# Changing a nanobody against a RelE/ParE family toxin

The target is a type II toxin-antitoxin system RelE/ParE family toxin from Nitrobacteraceae.

Target sequence: MQLRYSRYVRSDLDTIWDTIAPHGVFTADAWLDKIEARFAQLLQFPYSAPIHSEIAANARALVVERWLVIYSVTSDSVDIIRVVDGARDLSRLDLPTD

Starting binder, a nanobody numbered sequentially along its chain: QVKLEESGGGSVQTGGSLRLTCAASGRTLGIRITGWFRQAPGKEREFVSGIAKHLNFTGYADSVKGRFTISRDNAKNTVDLQMNSLKPEDTAIYYCAAGTRWFGEWEEEDFDYWGQGTQVTVSS

Every structure and every binding outcome described here comes from a computer model; nothing was measured.

1. Are arginine 32 to leucine and lysine 53 to tyrosine, made together, changes I'd regret ordering, binding-wise?

Prediction: Probably; binding gets worse, and the starting binder remains the working design. Arg32, in the first binding loop (CDR1), packs on the target's Asp14 and Trp17 and forms a salt bridge, a contact between opposite charges, with Asp14. Lys53, in CDR2, forms another with the target's Asp29. The model can't place the mutant reliably, so its new contacts can't be read. Both changes remove a positive charge that faces a target acid, which may explain the loss, but the pair doesn't show which matters more.

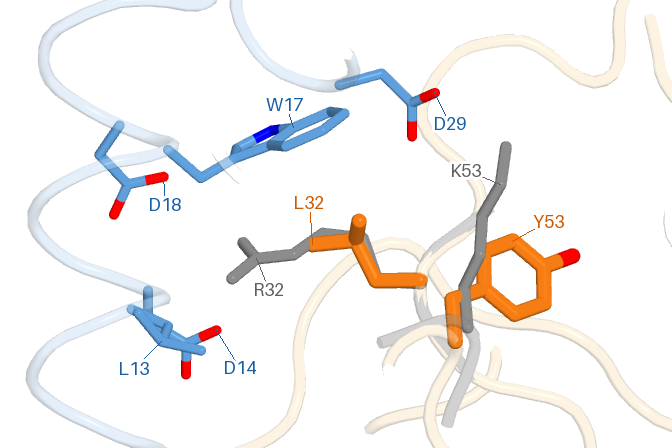
Arginine 32 to leucine and lysine 53 to tyrosine, laid onto the earlier design's pose: old side chains gray, new ones orange, and target residues including Asp14, Trp17 and Asp29 blue. The close-ups each come from a single predicted structure, whose polar contacts are dashed; a bond that most other predictions lack is treated as absent in the text.

2. Could arginine 101 to methionine strengthen the binder's hold on the target?

Prediction: No, it likely reduces binding, and the working design is kept. Arg101 sits in CDR3 and only grazes the target's Asp14. The mutant has no dependable modelled position, so the contacts alone don't explain the result. One possible reason is that methionine keeps much of the length but gives up the positive charge beside an acidic residue.

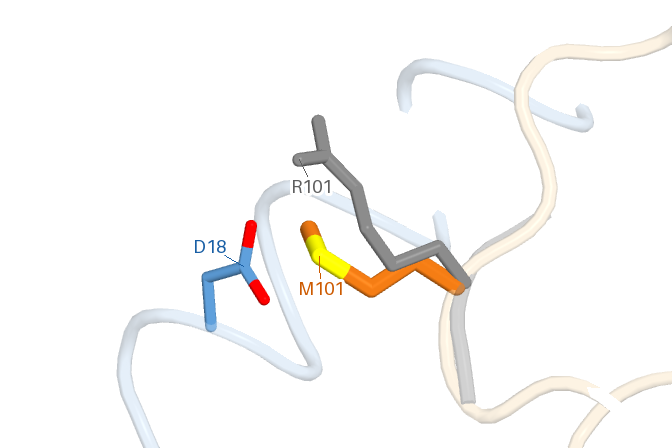
Arginine 101 to methionine, laid onto the earlier design's pose, with the target's Asp18.

3. What do tryptophan 102 to tyrosine and glycine 104 to threonine, made together, do to affinity for the target?

Prediction: They raise it, by a large margin, and this mutant becomes the working design. Both residues are in CDR3. Trp102 packs on the target's Arg10, and its backbone hydrogen-bonds to Asp14. Tyr102 keeps both contacts and also packs on the target's Leu13, Asp14 and Leu32. Residue 104 keeps its backbone hydrogen bond to Arg10 after the change. Nearby, the binder's Arg101 now packs on Asp14 and forms a salt bridge with it, while Arg32 loses its packing there. The wider contact of Tyr102 and the new charge pair probably help, but the two changes aren't separated.

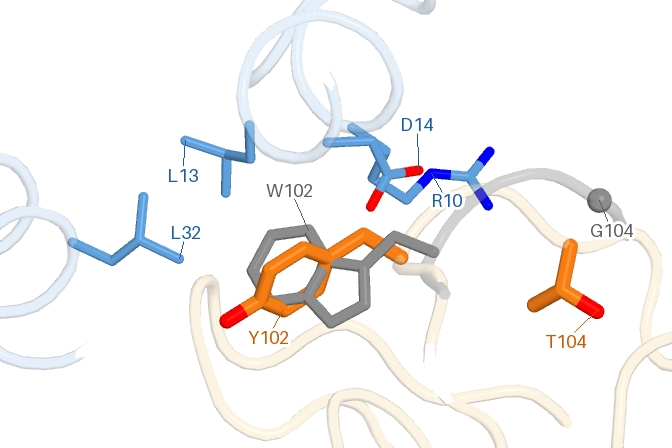
Tryptophan 102 to tyrosine and glycine 104 to threonine, with the target's Arg10, Leu13, Asp14 and Leu32.

4. Is predicted binding to the target worse or better with phenylalanine 103 to aspartate?

Prediction: Better, and the change is carried forward. In the working design, CDR3 residue Phe103 touches the target only through a backbone hydrogen bond to Asp14. Asp103 keeps that bond and packs on the target's Ser11, while the binder's Leu55 picks up packing on Val9. A small polar side chain may simply suit Ser11 better than a large greasy ring.

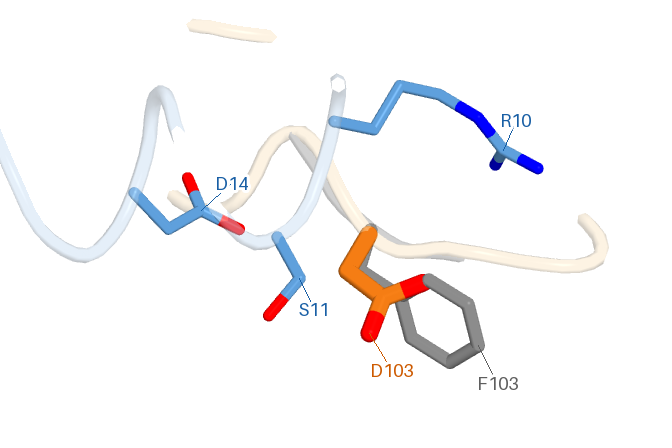
Phenylalanine 103 to aspartate, with the target's Arg10, Ser11 and Asp14.

5. Would I regret ordering glycine 30 to phenylalanine together with histidine 54 to tyrosine, binding-wise?

Prediction: Probably; binding gets far worse, and the mutant is set aside. Gly30, in CDR1, makes only slight contact with the target's Trp17. His54, in CDR2, packs on the target's Leu32 and Glu36 and hydrogen-bonds to Asp33. The model finds no trustworthy placement for the mutant. The added bulk at position 30 and the lost histidine at 54 are both plausible causes, and this mutant can't tell them apart.

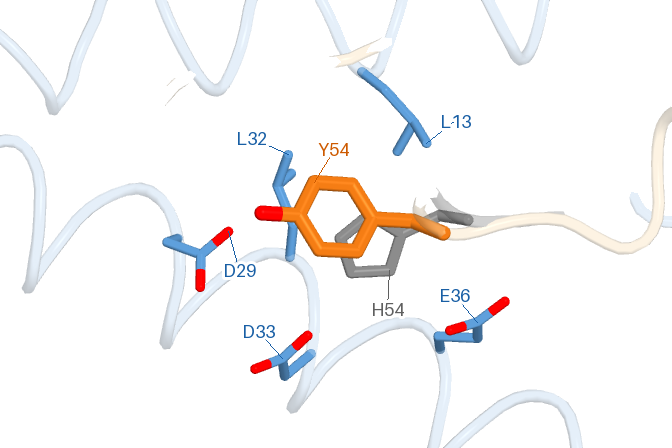
Histidine 54 to tyrosine, laid onto the earlier design's pose, with target residues including Leu32, Asp33 and Glu36.

6. Could leucine 29 to tyrosine and phenylalanine 57 to tyrosine, made together, boost binding to the target?

Prediction: No, they likely reduce it greatly, and the working design stands. Leu29, in CDR1, packs on the target's Val25, Phe26 and Asp29; Phe57, in CDR2, packs on Arg10. In the mutant, Tyr29 turns up against a different set, Leu13, Asp14, Trp17 and Leu32, with a hydrogen bond to Asp14, while Tyr57 has no lasting contact. The whole binder sits differently on the target. The added polarity may disfavor the original greasy contacts, but the share of each change is unknown.

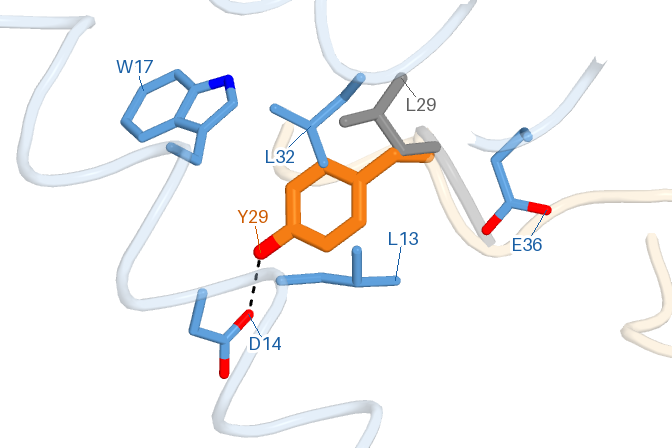
Leucine 29 to tyrosine, with the old binder laid onto the new pose and target residues including Leu13, Asp14 and Trp17.

7. What does arginine 32 to phenylalanine do to affinity for the target?

Prediction: It lowers it sharply, so Arg32 stays. In the working design this CDR1 residue packs on the target's Trp17. An aromatic ring might seem a natural partner for tryptophan, yet the model can't settle on a pose for the mutant. The contacts therefore don't give a firm reason; losing a positive charge close to the target's Asp14 is a likely contributor.

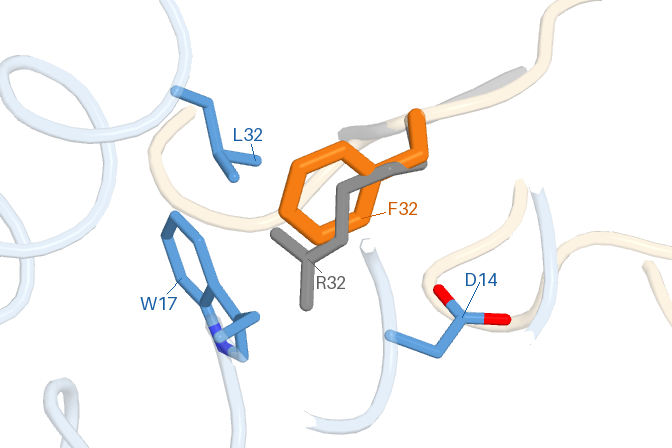
Arginine 32 to phenylalanine, laid onto the earlier design's pose, with the target's Asp14, Trp17 and Leu32.

8. Is predicted binding to the target worse or better with arginine 101 to asparagine?

Prediction: Worse, by a wide margin, and the change is dropped. Arg101 in CDR3 now packs on the target's Asp14 and forms salt bridges with both Asp14 and Asp18. Asn101 is left with only faint contact with Asp14, and the binder's Leu29 also loses its packing on Val25. Asparagine is polar but shorter and uncharged, so it probably can't replace the arginine between two acids.

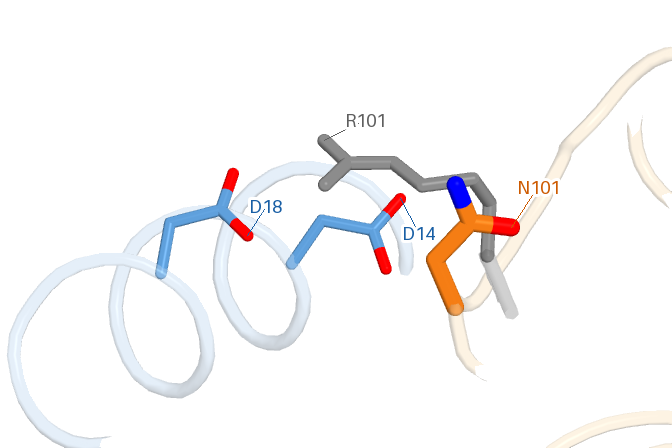
Arginine 101 to asparagine, with the target's Asp14 and Asp18.

9. Is leucine 55 to isoleucine a change I'd regret ordering, binding-wise?

Prediction: Not really; binding is about unchanged, and the working design keeps its leucine. Leu55, in CDR2, packs on the target's Tyr5, Val9, Leu13 and Phe39, with a backbone hydrogen bond to Glu36. Ile55 retains only the packing on Leu13. Its neighbors shift: His54 swaps packing on Glu36 for packing on Asp33 and a hydrogen bond to Asp29, and the backbone of Asn56 hydrogen-bonds to Tyr5. These gains may offset the losses.

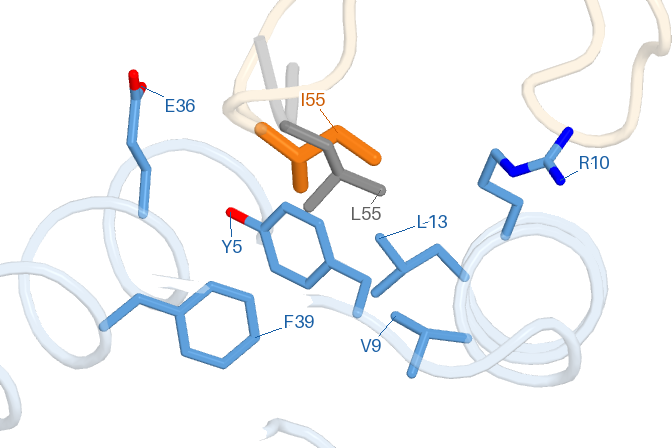
Leucine 55 to isoleucine, with target residues including Tyr5, Val9, Leu13 and Phe39.

10. Could tyrosine 102 to aspartate strengthen the binder's hold on the target?

Prediction: No, it likely weakens it greatly, and Tyr102 is retained. This CDR3 tyrosine packs on the target's Arg10, Leu13, Asp14 and Leu32, and its backbone hydrogen-bonds to Asp14. Asp102 gains a salt bridge with Arg10 and still packs on it, but loses every other contact on that list. The binder's Leu29 also loses its packing on Val25 and Asp29. One new charge pair apparently doesn't repay the lost aromatic surface, and a negative side chain is a poor neighbor for Asp14.

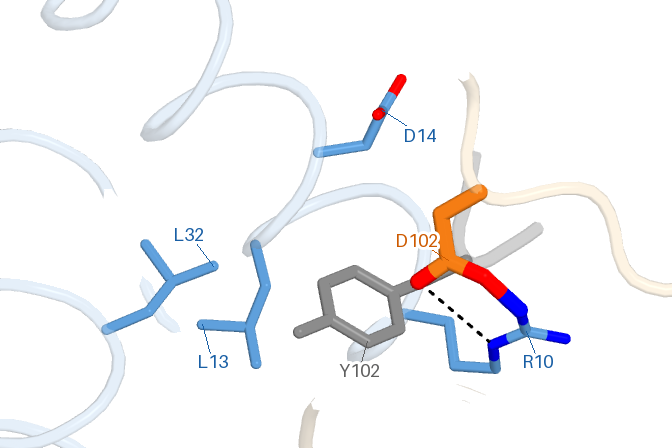
Tyrosine 102 to aspartate, with the target's Arg10, Leu13, Asp14 and Leu32.

11. What do arginine 32 to leucine and arginine 101 to glutamine, made together, do to affinity for the target?

Prediction: They lower it, and neither is carried forward. Leu32 in CDR1 still packs on the target's Trp17, as Arg32 does. Gln101 in CDR3 still packs on Asp14 but loses the salt bridges with Asp14 and Asp18. Around them, His54 and Leu55 trade some contacts for others. Losing two positive charges from an acidic area probably accounts for the predicted drop, though the blame can't be divided between the changes.

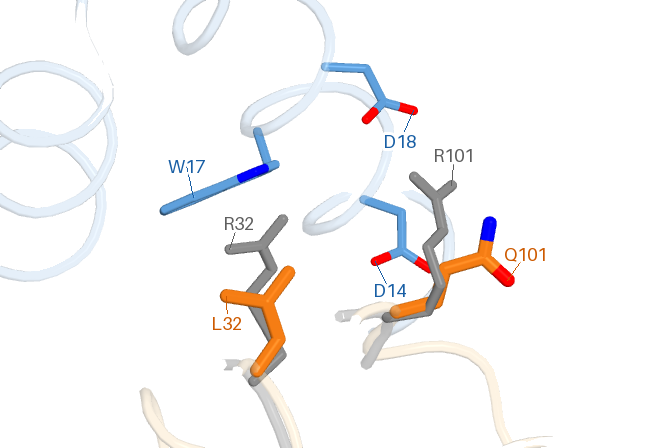
Arginine 32 to leucine and arginine 101 to glutamine, with the target's Asp14, Trp17 and Asp18.

12. Is predicted binding to the target worse or better with asparagine 56 to glycine?

Prediction: Neither; it is about unchanged, and the working design stays as it is. Asn56 lies in CDR2 and makes only marginal contact with the target's Glu36, as does Gly56. The binder's Leu55 loses its packing on Val9, with little apparent cost. A side chain that does so little at the interface probably has little to lose.

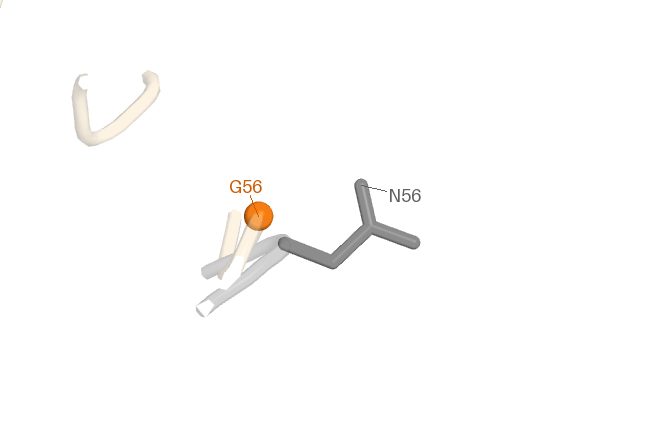
Asparagine 56 to glycine, where no target residue is close enough to be drawn.

13. Is histidine 54 to arginine something I'd regret ordering, binding-wise?

Prediction: No, it improves binding, and the mutant becomes the working design. His54 in CDR2 packs on the target's Leu32 and Glu36 and hydrogen-bonds to Asp33. Arg54 packs on Leu32, Asp33 and Glu36, forms salt bridges with Asp29, Asp33 and Glu36, and hydrogen-bonds to the backbone of Asp29. Leu55 loses packing on Phe39, and Tyr102 on Leu32. A long, positively charged side chain is a sensible match for three acids, which may explain the gain.

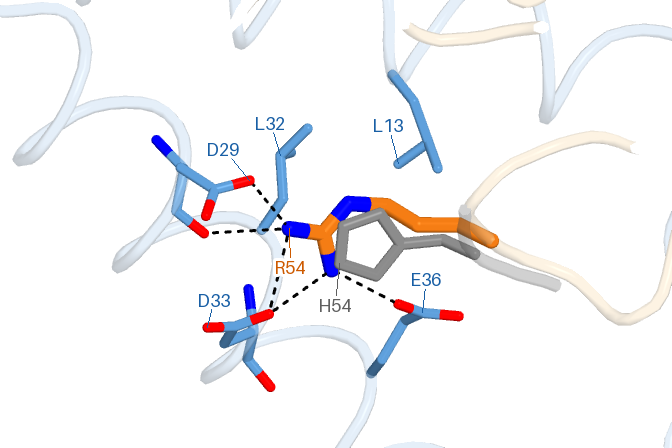
Histidine 54 to arginine, with target residues including Asp29, Leu32, Asp33 and Glu36.

14. Could leucine 29 to isoleucine and tyrosine 102 to histidine, made together, boost binding to the target?

Prediction: No, they likely reduce it greatly, and both are dropped. In CDR1, Leu29 packs on the target's Val25, Phe26 and Asp29; Ile29 keeps no lasting contact. In CDR3, Tyr102 gives up its packing on Arg10, Leu13 and Asp14 and its backbone bond to Asp14, and His102 packs on Trp17 instead. The binder's Arg32 also switches its salt bridge from Asp14 to Asp29. The broad loss of packing probably matters, but the two changes can't be ranked.

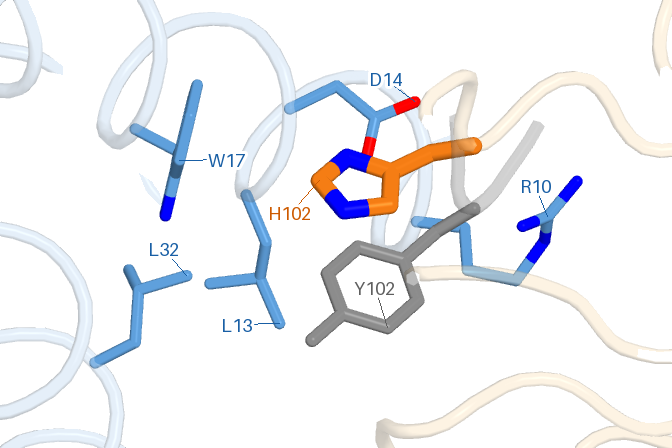
Tyrosine 102 to histidine, with target residues including Arg10, Leu13, Asp14 and Trp17.

15. What does arginine 54 to tyrosine do to affinity for the target?

Prediction: It lowers it sharply, so Arg54 stays. Of all the contacts that CDR2 residue makes with the target's Asp29, Leu32, Asp33 and Glu36, Tyr54 keeps only packing on Glu36. The binder's pose shifts, and Lys53 loses its salt bridge with Asp29. Tyr102 gains a hydrogen bond to Glu36, which apparently doesn't make up the difference. Tyrosine can't supply the positive charge that this acidic patch seems to reward.

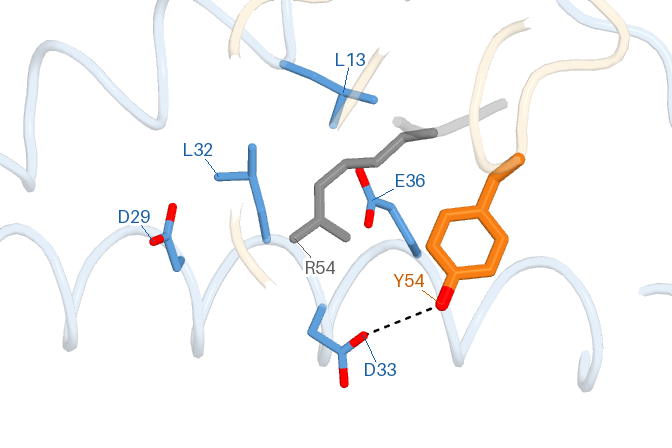
Arginine 54 to tyrosine, with target residues including Asp29, Leu32, Asp33 and Glu36.

16. Is predicted binding to the target worse or better with tyrosine 102 to arginine?

Prediction: Worse, and the tyrosine is kept. Arg102 in CDR3 looks busy: it forms salt bridges with the target's Asp14 and Asp18, packs on Asp14, and hydrogen-bonds to Thr15 and to the backbone of Ser11. Yet the packing on Arg10 and Leu13 is gone, as is the backbone bond to Asp14. The binder's Arg54 and Arg101 lose packing too. The new charge contacts seem not to repay the lost aromatic packing.

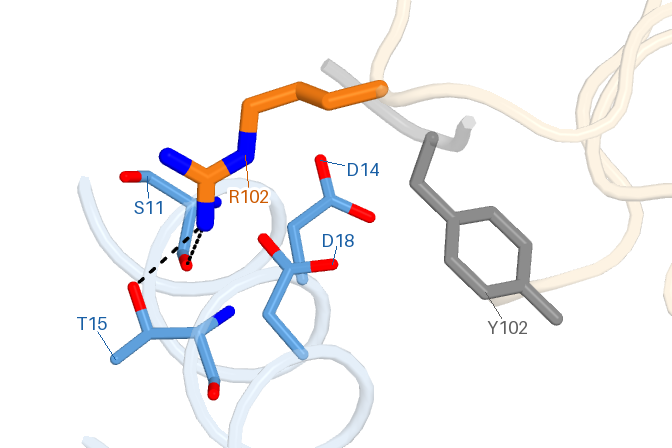
Tyrosine 102 to arginine, with the old binder laid onto the new pose and the target's Ser11, Asp14, Thr15 and Asp18.

17. Would I regret ordering leucine 55 to isoleucine in the current working design, binding-wise?

Prediction: Probably; binding gets far worse, and Leu55 remains. In this version the CDR2 leucine packs on the target's Tyr5, Val9, Arg10 and Leu13, with a backbone hydrogen bond to Glu36. Ile55 keeps only the packing on Tyr5 and Leu13. This time the neighbors lose as well: Lys53 its salt bridge with Asp29, and Arg54 its packing on Leu32 and its hydrogen bond to the backbone of Asp29. The same change was predicted to be neutral before Arg54 was present, so its cost appears to depend on the surrounding contacts.

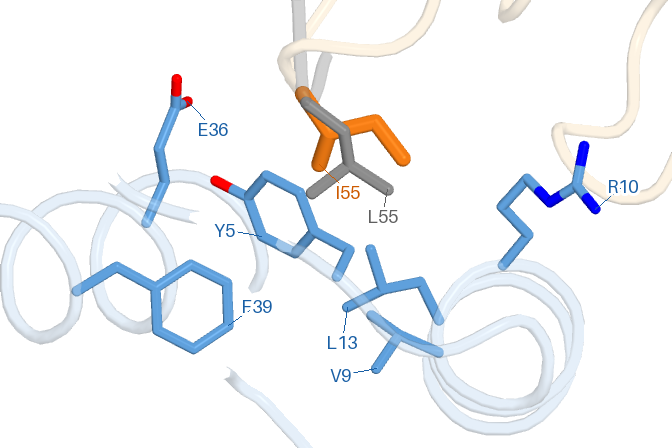
Leucine 55 to isoleucine, with target residues including Tyr5, Val9, Arg10 and Leu13.

The best design overall is therefore the one carrying Arg54, Tyr102, Asp103 and Thr104, predicted to bind far better than the starting binder.

Final binder sequence: QVKLEESGGGSVQTGGSLRLTCAASGRTLGIRITGWFRQAPGKEREFVSGIAKRLNFTGYADSVKGRFTISRDNAKNTVDLQMNSLKPEDTAIYYCAAGTRYDTEWEEEDFDYWGQGTQVTVSS

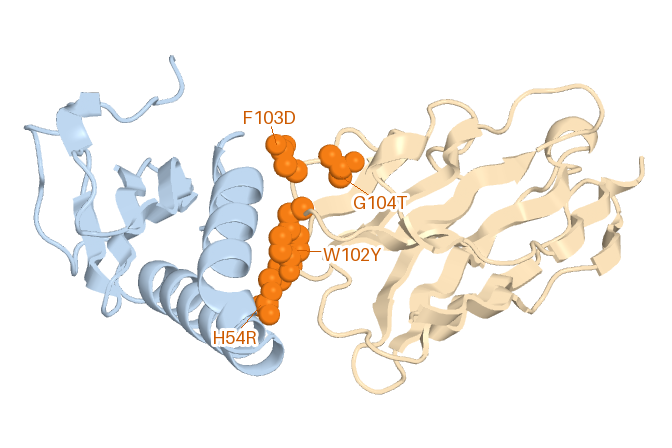
The whole final complex, with the target pale blue, the binder pale orange, and the side chains that differ from the start shown as orange spheres.

What does this target want from a binder? The predictions favor positive charge against its acids. Position 101 calls for arginine, facing Asp14 and Asp18: methionine and asparagine each do worse there alone, and glutamine does worse in a pair. Position 54 favors arginine, facing Asp29, Asp33 and Glu36, with tyrosine a poor substitute. Position 32 also favors arginine, near Asp14 and Trp17; phenylalanine does far worse alone, and leucine appears only in losing pairs. Lys53 is worth keeping for its salt bridge with Asp29, though it was changed only once, alongside another residue.

Position 102 favors tyrosine, packed on Arg10, Leu13 and Asp14. Aspartate and arginine both lose there despite forming new salt bridges, so charge alone is no replacement; histidine loses too, but in a pair. Aspartate at 103 is preferred to phenylalanine, beside Ser11. Threonine at 104 arrived together with Tyr102, so its own value is unsettled.

Greasy packing matters at position 55, where leucine is the safer choice, since isoleucine ranges from neutral to very costly. Leu29 is best left alone, with the caution that it was only ever changed in pairs, as were Gly30 and Phe57. Position 56 is tolerant, at least of glycine. Above all, the predictions advise against removing positive charge near the target's acids, or trading Tyr102's packing for a new charge.